The starting design is an 84-residue minibinder whose first and third helices lie against the integrase catalytic domain of the sheep pulmonary adenomatosis virus Gag-Pro-Pol polyprotein.

Target: RGLRPNHLWQTDVTHIPQFGRLKYVHVSIDTFSNFLMASLHTGESTRHCIQHLLFCFSTSGIPQTLKTDNGPGYTSRSFQRFCLSFQIHHKTGIPYNPQGQGIVERAHQRIKHQLLKQKKGNELYSPSPHNALNHALYVLNFLTLDTEGNSAAQRFWGER

Starting design: EDDFTLAELIKQLFGVLERQFGFGISSPDEYEEVIDLFVEYAEDFPRENNLPSDIDEMDDDEFVDFVLELFDKMKEILPKRYGR

Folding the sequences together gives this model.
């Protein structure tokens, strides 16, 4: 868990088959604030991982440490070169220590649950995959409040 | 349906540098001018570096080389031309 915004991110890929060719959902979470960043891609290769991260960096900043699993998109030399060039410390999961990716895996579940709620709320609701994802992220980042009445966006952008 | 384009890559790289340097681009026209400048510039990278002309045809190492070279060029030019 990070000590401040952009200290430690976890990043992973999940699948939403209903999105068709864009079924690869890349998710990053800032582990201090629980602020969610996500984008849709046609794959989970190193180039798709980099495209997702550049999107995140342009909107949200660059993390000091990025934690991933051992997926092939994250373990390539090309990905390591990318992280080094942006001065990111890349950490992977430890094979026999299960303490790794729980935060981002819970984030996948939150996104999928929110998408299901949006579909059930209106039978005529048929947004593009991008619009469906963006609406879900808006709800999770800006409308869901913690016990002090703060959203993830407020915890991420409201520095103290 | 949403393919990653050269213009989109340049917009993302510009966003990273804007967060770092704060160029103060004051109008939509200036922003589009910057994007067009680097799209045109980046179309020369493949020819000059013996890379595929289409970013979709690059392998992952070629793609990373292309991204990093473009980012370095933007870091060189943008603060000098558009810095406060």
């Amino acid at each position: 868990r990070g000590l401040r915004p952009n200290h430690l991110w976890q990043t992973d890929v999940t699948h939403i088959p209903q999105f068709g060719r864009l079924k690869y959902v890349h998710v990053s979470i800032d582990t201090f604030s629980n602020f969610l960043m996500a984008s849709l891609h046609t794959g989970e290769s190193t180039r798709h991982c980099i495209q997702h991260l550049l999107f995140c960096f342009s909107t949200s900043g660059i993390p000091q440490t990025l934690k991933t699993d051992n997926g092939p998109g994250y373990t390539s030399r090309s990905f390591q070169r990318f992280c080094l060039s942006f001065q990111i410390h890349h950490k992977t999961g430890i094979p026999y220590n299960p303490q790794g990716q729980g935060i981002v895996e819970r984030a996948h579940q939150r996104i999928k649950h929110q998408l299901l709620k949006q579909k059930k709320g209106n039978e005529l609701y048929s947004p593009s995959p991008h619009n469906a994802l963006n609406h879900a992220l808006y709800v999770l980042n800006f409308l869901t409040l913690d016990t002090e009445g703060n959203s993830a966006a407020q915890r991420f952008w409201g520095e103290r | 349906e949403d393919d990653f384009t050269l213009a989109e890559l340049i917009k993302q790289l510009f966003g990273v540098l804007e967060r770092q340097f704060g160029f103060g681009i004051s109008s939509p026209d200036e922003y589009e001018e910057v994007i067009d400048l680097f799209v045109e510039y980046a179309e020369d990278f493949p020819r000059e570096n013996n890379l595929p002309s289409d970013i979709d045809e690059m392998d992952d190492d070629e793609f990373v080389d292309f991204v990093l070279e473009l980012f370095d060029k933007m870091k060189e030019i943008l603060p000098k031309r558009y810095g406060r």

Binder helix 1 covers target L54, F55, F57 and S58, while helix 3 runs from target T46 and I50 across to R81 and F86. A binder loop offers backbone hydrogen bonds to target R47. All structures and outcomes here come from a computational model and remain experimentally unverified. Mutations always refer to the binder.

## Mutant 1

Binder F4 rests on target Q51, and R19 lies along target S58, T59, S60 and W157, hydrogen-bonding to the T59 backbone. What do F4Y and R19I do?

Prediction: Binding is stronger, making this the best design so far. Y4 keeps Q51, I19 meets T59 and G61, and binder L68 gains target F86. A compact hydrophobic side chain may suit this shallow patch, though either mutation could be responsible.

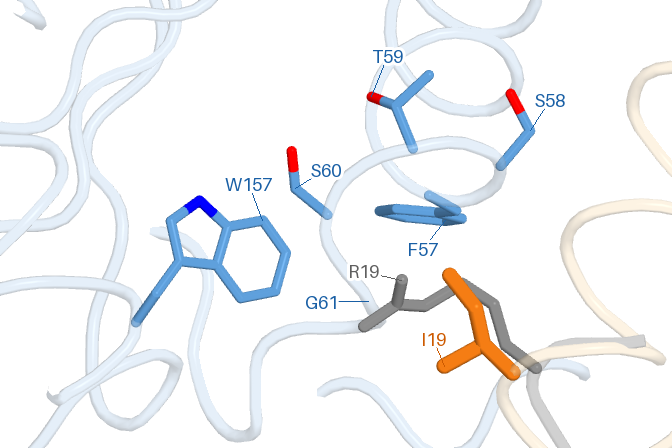
R19I near target T59 and G61, with the old side chain gray, the new one orange and target residues blue. In every panel, a dashed line is a polar contact in that particular model; only those that persist from model to model count as bonds in the text.

## Mutant 2

Binder L13 contacts target L54, and D60 contacts T46. E1 grazes target R21 and T42, and D59 grazes R47. How do E1Q, L13Y, D59E and D60A fare?

Prediction: They greatly impair binding and are dropped. Q1 and binder D2 gain hydrogen bonds and A60 retains T46, but Y13 and E59 have no lasting target contact. Tyrosine may fit poorly where leucine met L54.

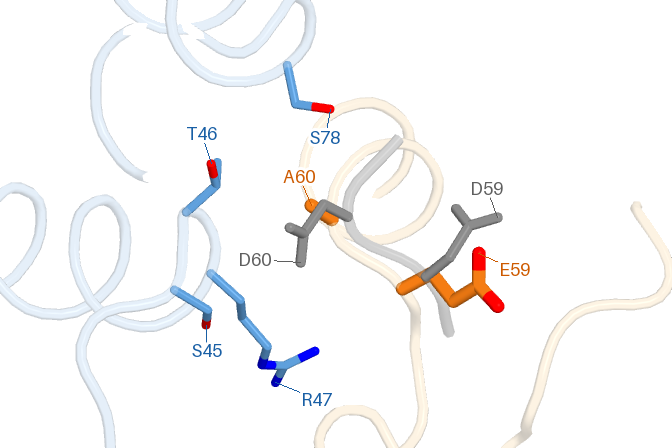
D60A and D59E beside target T46 and R47.

## Mutant 3

Binder Q12 lies on target L54 and F55, and V16 on F57 and S58. What follows from Q12A and V16Q?

Prediction: The mutant binds far worse and is set aside. A12 reaches only L54, Q16 shifts to target I62 and F86, and binder I19 loses T59 and G61. Shortening one side chain and making the other polar probably unseats helix 1.

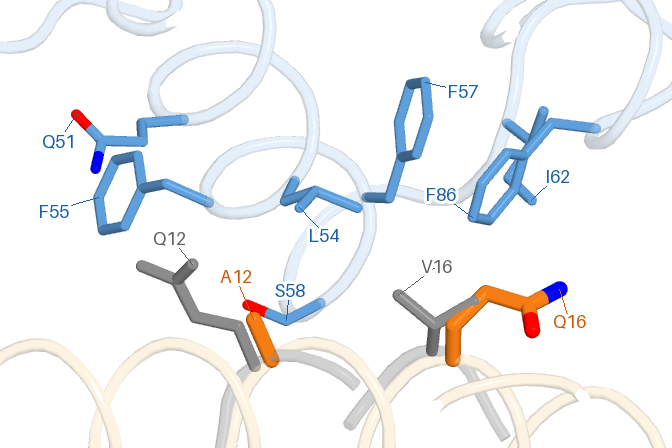
V16Q and Q12A with target L54, F55, F57 and S58.

## Mutant 4

Binder I55 bonds to target R47 through its backbone, D56 skims R47, D60 touches T46, and D65 forms a salt bridge with R81. What about I55K, D56Y, D60N and D65Q?

Prediction: Binding is weaker, so none is kept. K55 preserves the backbone bond, Y56 stays peripheral and N60 adds a bond to the R47 backbone, but Q65 lets go of R81. Removing negative charge near two target arginines is a plausible cost.

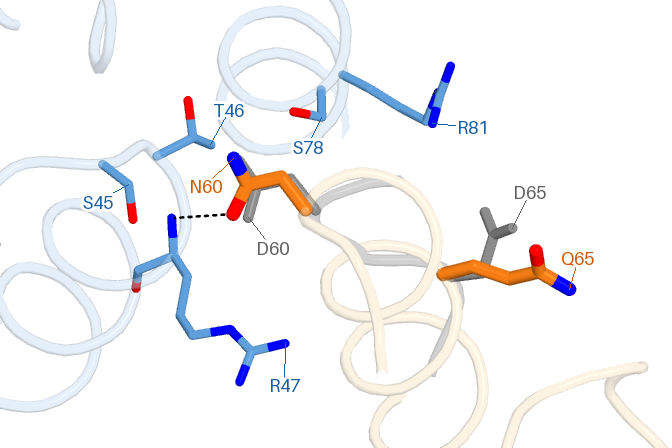
D60N and D65Q with target T46, R47 and R81.

## Mutant 5

Binder Q12 contacts target L54 and F55, F63 contacts R47 and I50, D65 pairs with R81, and F71 meets F86. What is the effect of Q12E, F63I, D65A and F71N?

Prediction: The set is highly deleterious and is discarded. E12 adds target S58 and N71 still touches F86, but I63 loses I50, and both salt bridges to R81 disappear. Lost aromatic bulk and lost charge pairing may both contribute.

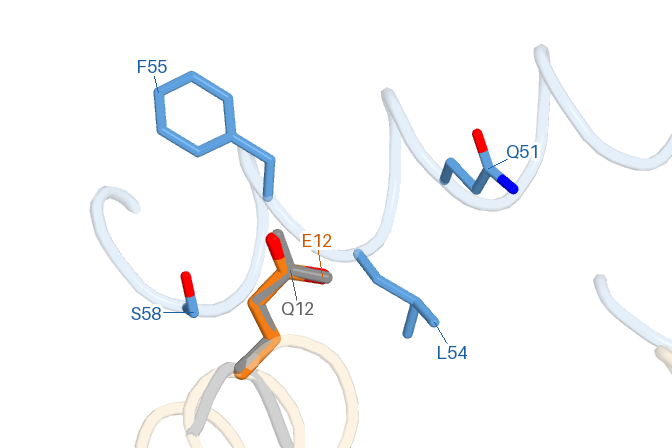
Q12E near target L54, F55 and S58.

## Mutant 6

Binder Q12 sits on target L54 and F55, V16 on F57 and S58, and F71 on F86, while D56 brushes R47. How do Q12H, V16I, D56N and F71Y perform?

Prediction: They improve binding, and this becomes the best design so far. All keep their partners, and H12 adds S58. Binder D60 gains a salt bridge to target R47, V64 reaches F82, and V67 reaches L54. Slightly fuller side chains may seat both helices more snugly, although no single mutation can be credited.

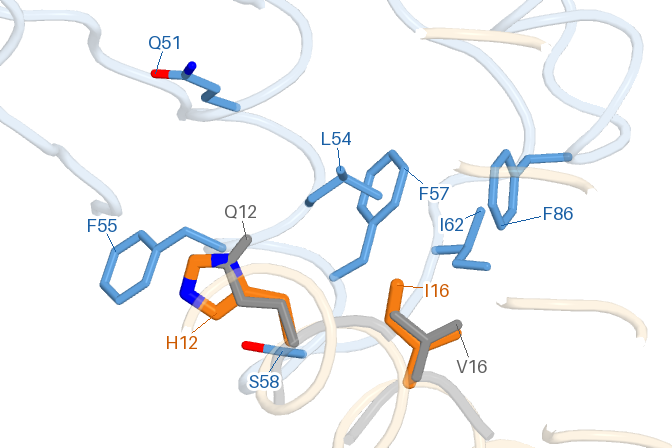
V16I and Q12H against target L54, F55, F57 and S58.

## Mutant 7

Binder D2 touches target T42, the I55 backbone bonds to R47, D60 contacts T46 and pairs with R47, and L68 covers S85 and F86. What comes of D2E, I55Q, D60F and L68Q?

Prediction: The combination is severely damaging and is not retained. E2 pairs with target R21 and Q55 keeps its backbone bond. F60 spreads over target S45, T46 and R47 without a salt bridge, and Q68 hydrogen-bonds to S85 but leaves F86. The new contacts seemingly cannot replace the lost charge pair and hydrophobic cover.

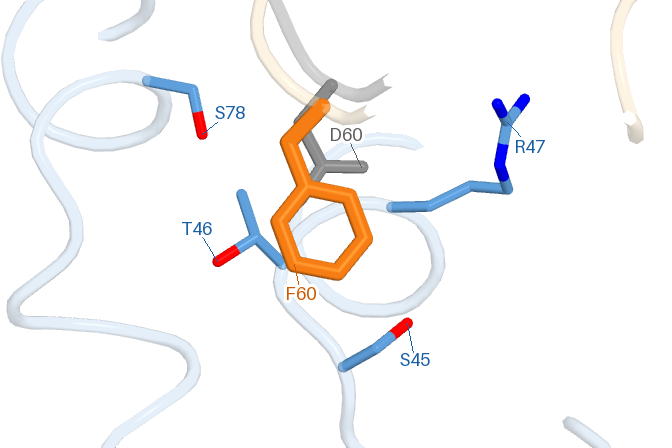
D60F beside target S45, T46 and R47.

## Mutant 8

Binder N56, D59 and D60 gather around target R47, and V64 nestles against S78, R81 and F82. What happens with N56Q, D59E, D60P and V64W?

Prediction: Binding is much weaker, and the mutations are dropped. The model finds no reliable placement for the binder, so new contacts cannot be described. Tryptophan may overfill the valine's space, and proline removes a charge while constraining the backbone.

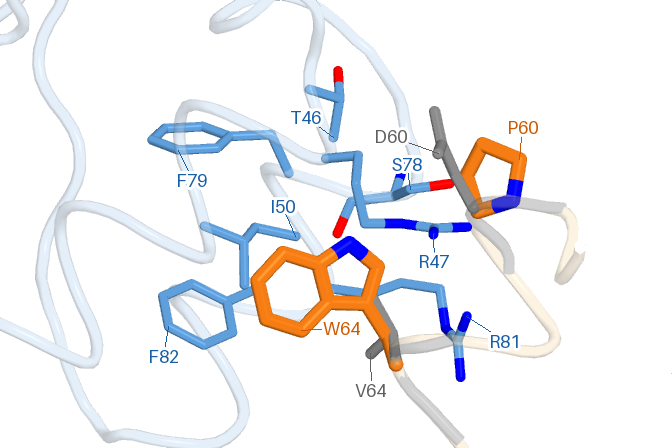
V64W and D60P, overlaid on the earlier design's pose, near target T46, R47, S78, R81 and F82.

## Mutant 9

Binder P79 and K80, in helix 3, make no stable contact with the target. Do P79L and K80E matter?

Prediction: They are neutral, and the best design so far stands. Binder V64 loses target F82, but both new residues stay clear of the interface, which probably explains the tolerance.

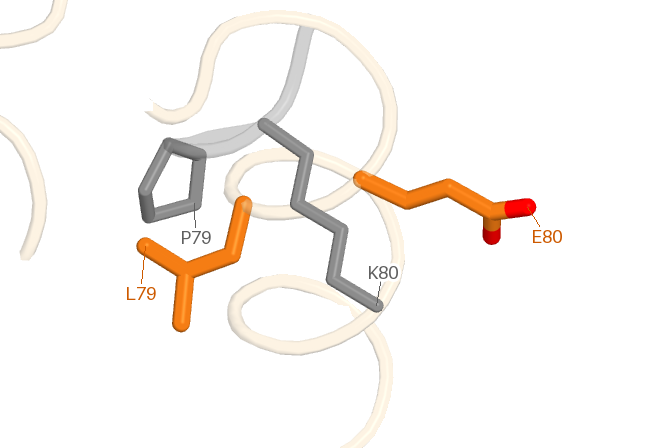
P79L and K80E, with no target residue close enough to draw.

## Mutant 10

Binder Y4 touches target Q51 and L54, I19 spans T59 to G61, D60 meets T46 and R47, and V64 meets S78, R81 and F82. How do Y4F, I19M, D60L and V64I compare?

Prediction: This mutant binds worse and is left behind. F4 loses L54, M19 moves to S60 and W157, L60 gives up the R47 salt bridge, and I64 trades F82 for I50. Shape and charge appear to matter more than hydrophobicity alone.

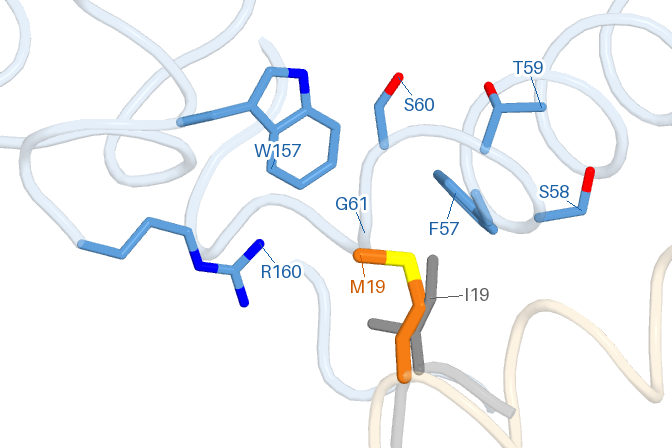
I19M near target T59, S60, G61 and W157.

## Mutant 11

Binder E1 pairs with target R21, H12 covers L54, F55 and S58, I19 covers T59 to G61, and F63 contacts R47 and I50. What do E1R, H12R, I19V and F63H bring?

Prediction: They impair binding sharply and are not adopted. R1 loses the salt bridge, R12 keeps only F55, V19 hardly reaches the target, and H63 loses I50. Like charges near R21 and thinner packing along both helices are likely causes.

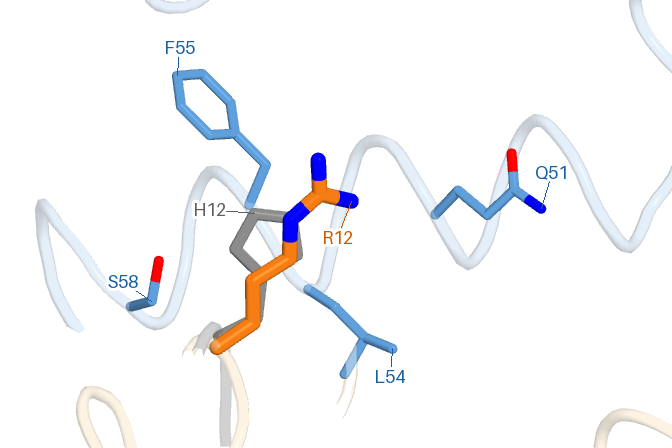
H12R with target L54, F55 and S58.

## Mutant 12

Binder Y4 rests on target Q51 and L54, L13 now only grazes L54, the D59 backbone bonds to R47, and D61 engages S78 and R81. Where do Y4H, L13Q, D59Q and D61E lead?

Prediction: They are deleterious and are not kept. Q13 remains marginal and E61 preserves both polar links, but H4 exchanges L54 for target H41, and Q59 releases R47. Those losses may contribute, as may putting a polar residue at position 13.

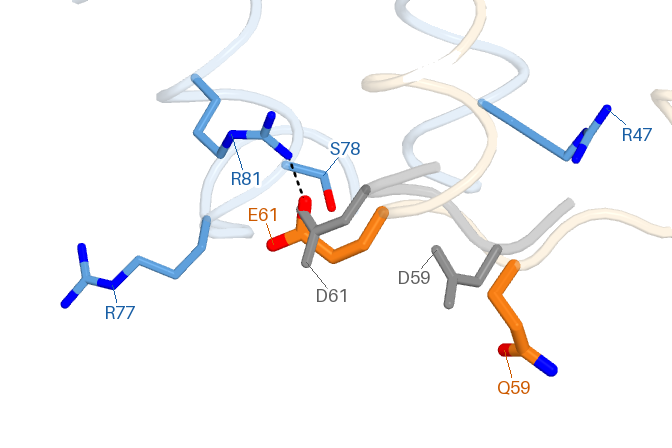
D61E and D59Q near target R47, S78 and R81.

## Mutant 13

Binder D2 touches target T42, N56 skims R47, F63 lies on R47 and I50, and V67 on L54. What results from D2N, N56M, F63G and V67A?

Prediction: Binding is far weaker, so the best design so far is unchanged. N2 leaves T42, and although M56 gains a backbone bond to R47, G63 and A67 fall out of contact. Stripping these side chains probably hollows out the hydrophobic center of the interface.

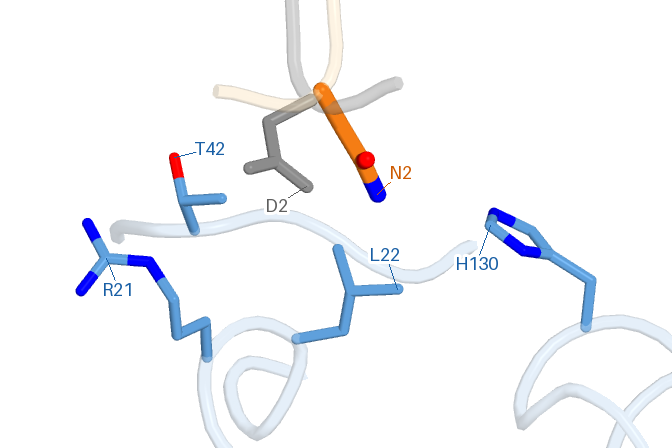
D2N near target R21, T42 and H130.

## Mutant 14

Binder E1 pairs with target R21, Q20 brushes I62, the M58 backbone bonds to R47, and Y71 meets F86. What is the verdict on E1D, Q20W, M58D and Y71I?

Prediction: The set is very damaging and is discarded. The shorter D1 loses its salt bridge, yet W20 contacts I62 and F86, D58 keeps the backbone bond, and I71 still touches F86. These contacts do not readily explain so large a drop.

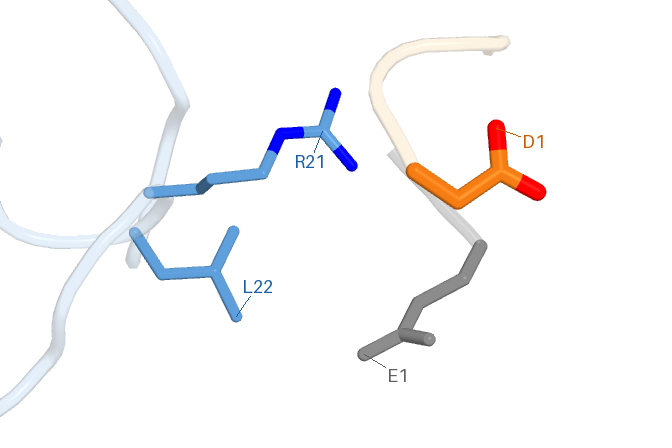
E1D beside target R21 and L22.

## Mutant 15

Binder A7 in helix 1 and D54 in a loop have no persistent target partner. What do A7E and D54N change?

Prediction: They are tolerated, with binding about the same, and are not carried forward. Neither new residue engages the target, so their charges probably matter little.

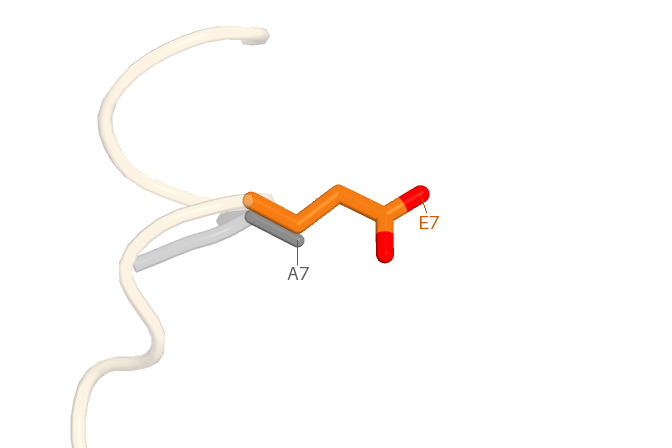
A7E, with no target residue near enough to show.

## What the predictions favor

The best design overall is mutant 6, which carries F4Y, Q12H, V16I, R19I, D56N and F71Y. It is predicted to bind better than the start, and its interface is modelled with confidence.

Final design: EDDYTLAELIKHLFGILEIQFGFGISSPDEYEEVIDLFVEYAEDFPRENNLPSDINEMDDDEFVDFVLELYDKMKEILPKRYGR

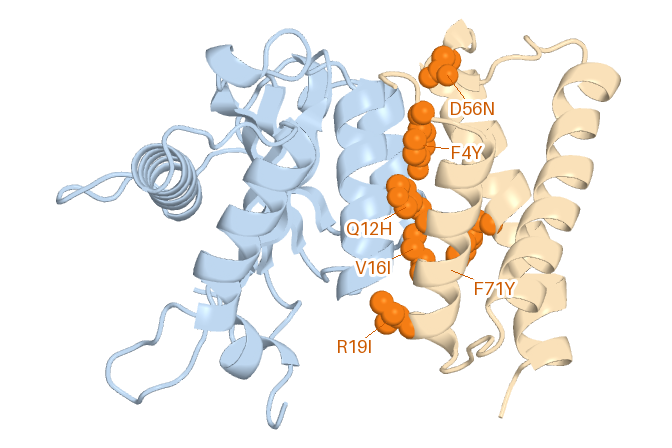
The whole final complex, with the target pale blue, the binder pale orange and side chains that differ from the start as orange spheres.

Because mutations were tested in groups, preferences at single positions are inferences. The predictions favor close packing over the target's hydrophobic patch. Binder F63 covers target I50, V67 covers L54, and L68 and an aromatic residue at 71 cover F86, with a compact V64 against F82. Binder Y4 lies on target Q51 and L54, H12 on L54 and F55, and isoleucines at 16 and 19 follow the stretch from F57 to G61.

Around this patch, the model favors acidic partners for the target's arginines: E1 for R21, D60 for R47, and D61 and D65 for R81. The backbone of binder residues 55, 58 and 59 also holds target R47.

The predictions argue against shrinking F63 or V67, enlarging V64, placing polar side chains at 16 or 68, and removing the charge at 60 or 65. Binder positions 7, 54, 79 and 80, away from the interface, appear to leave room for variation.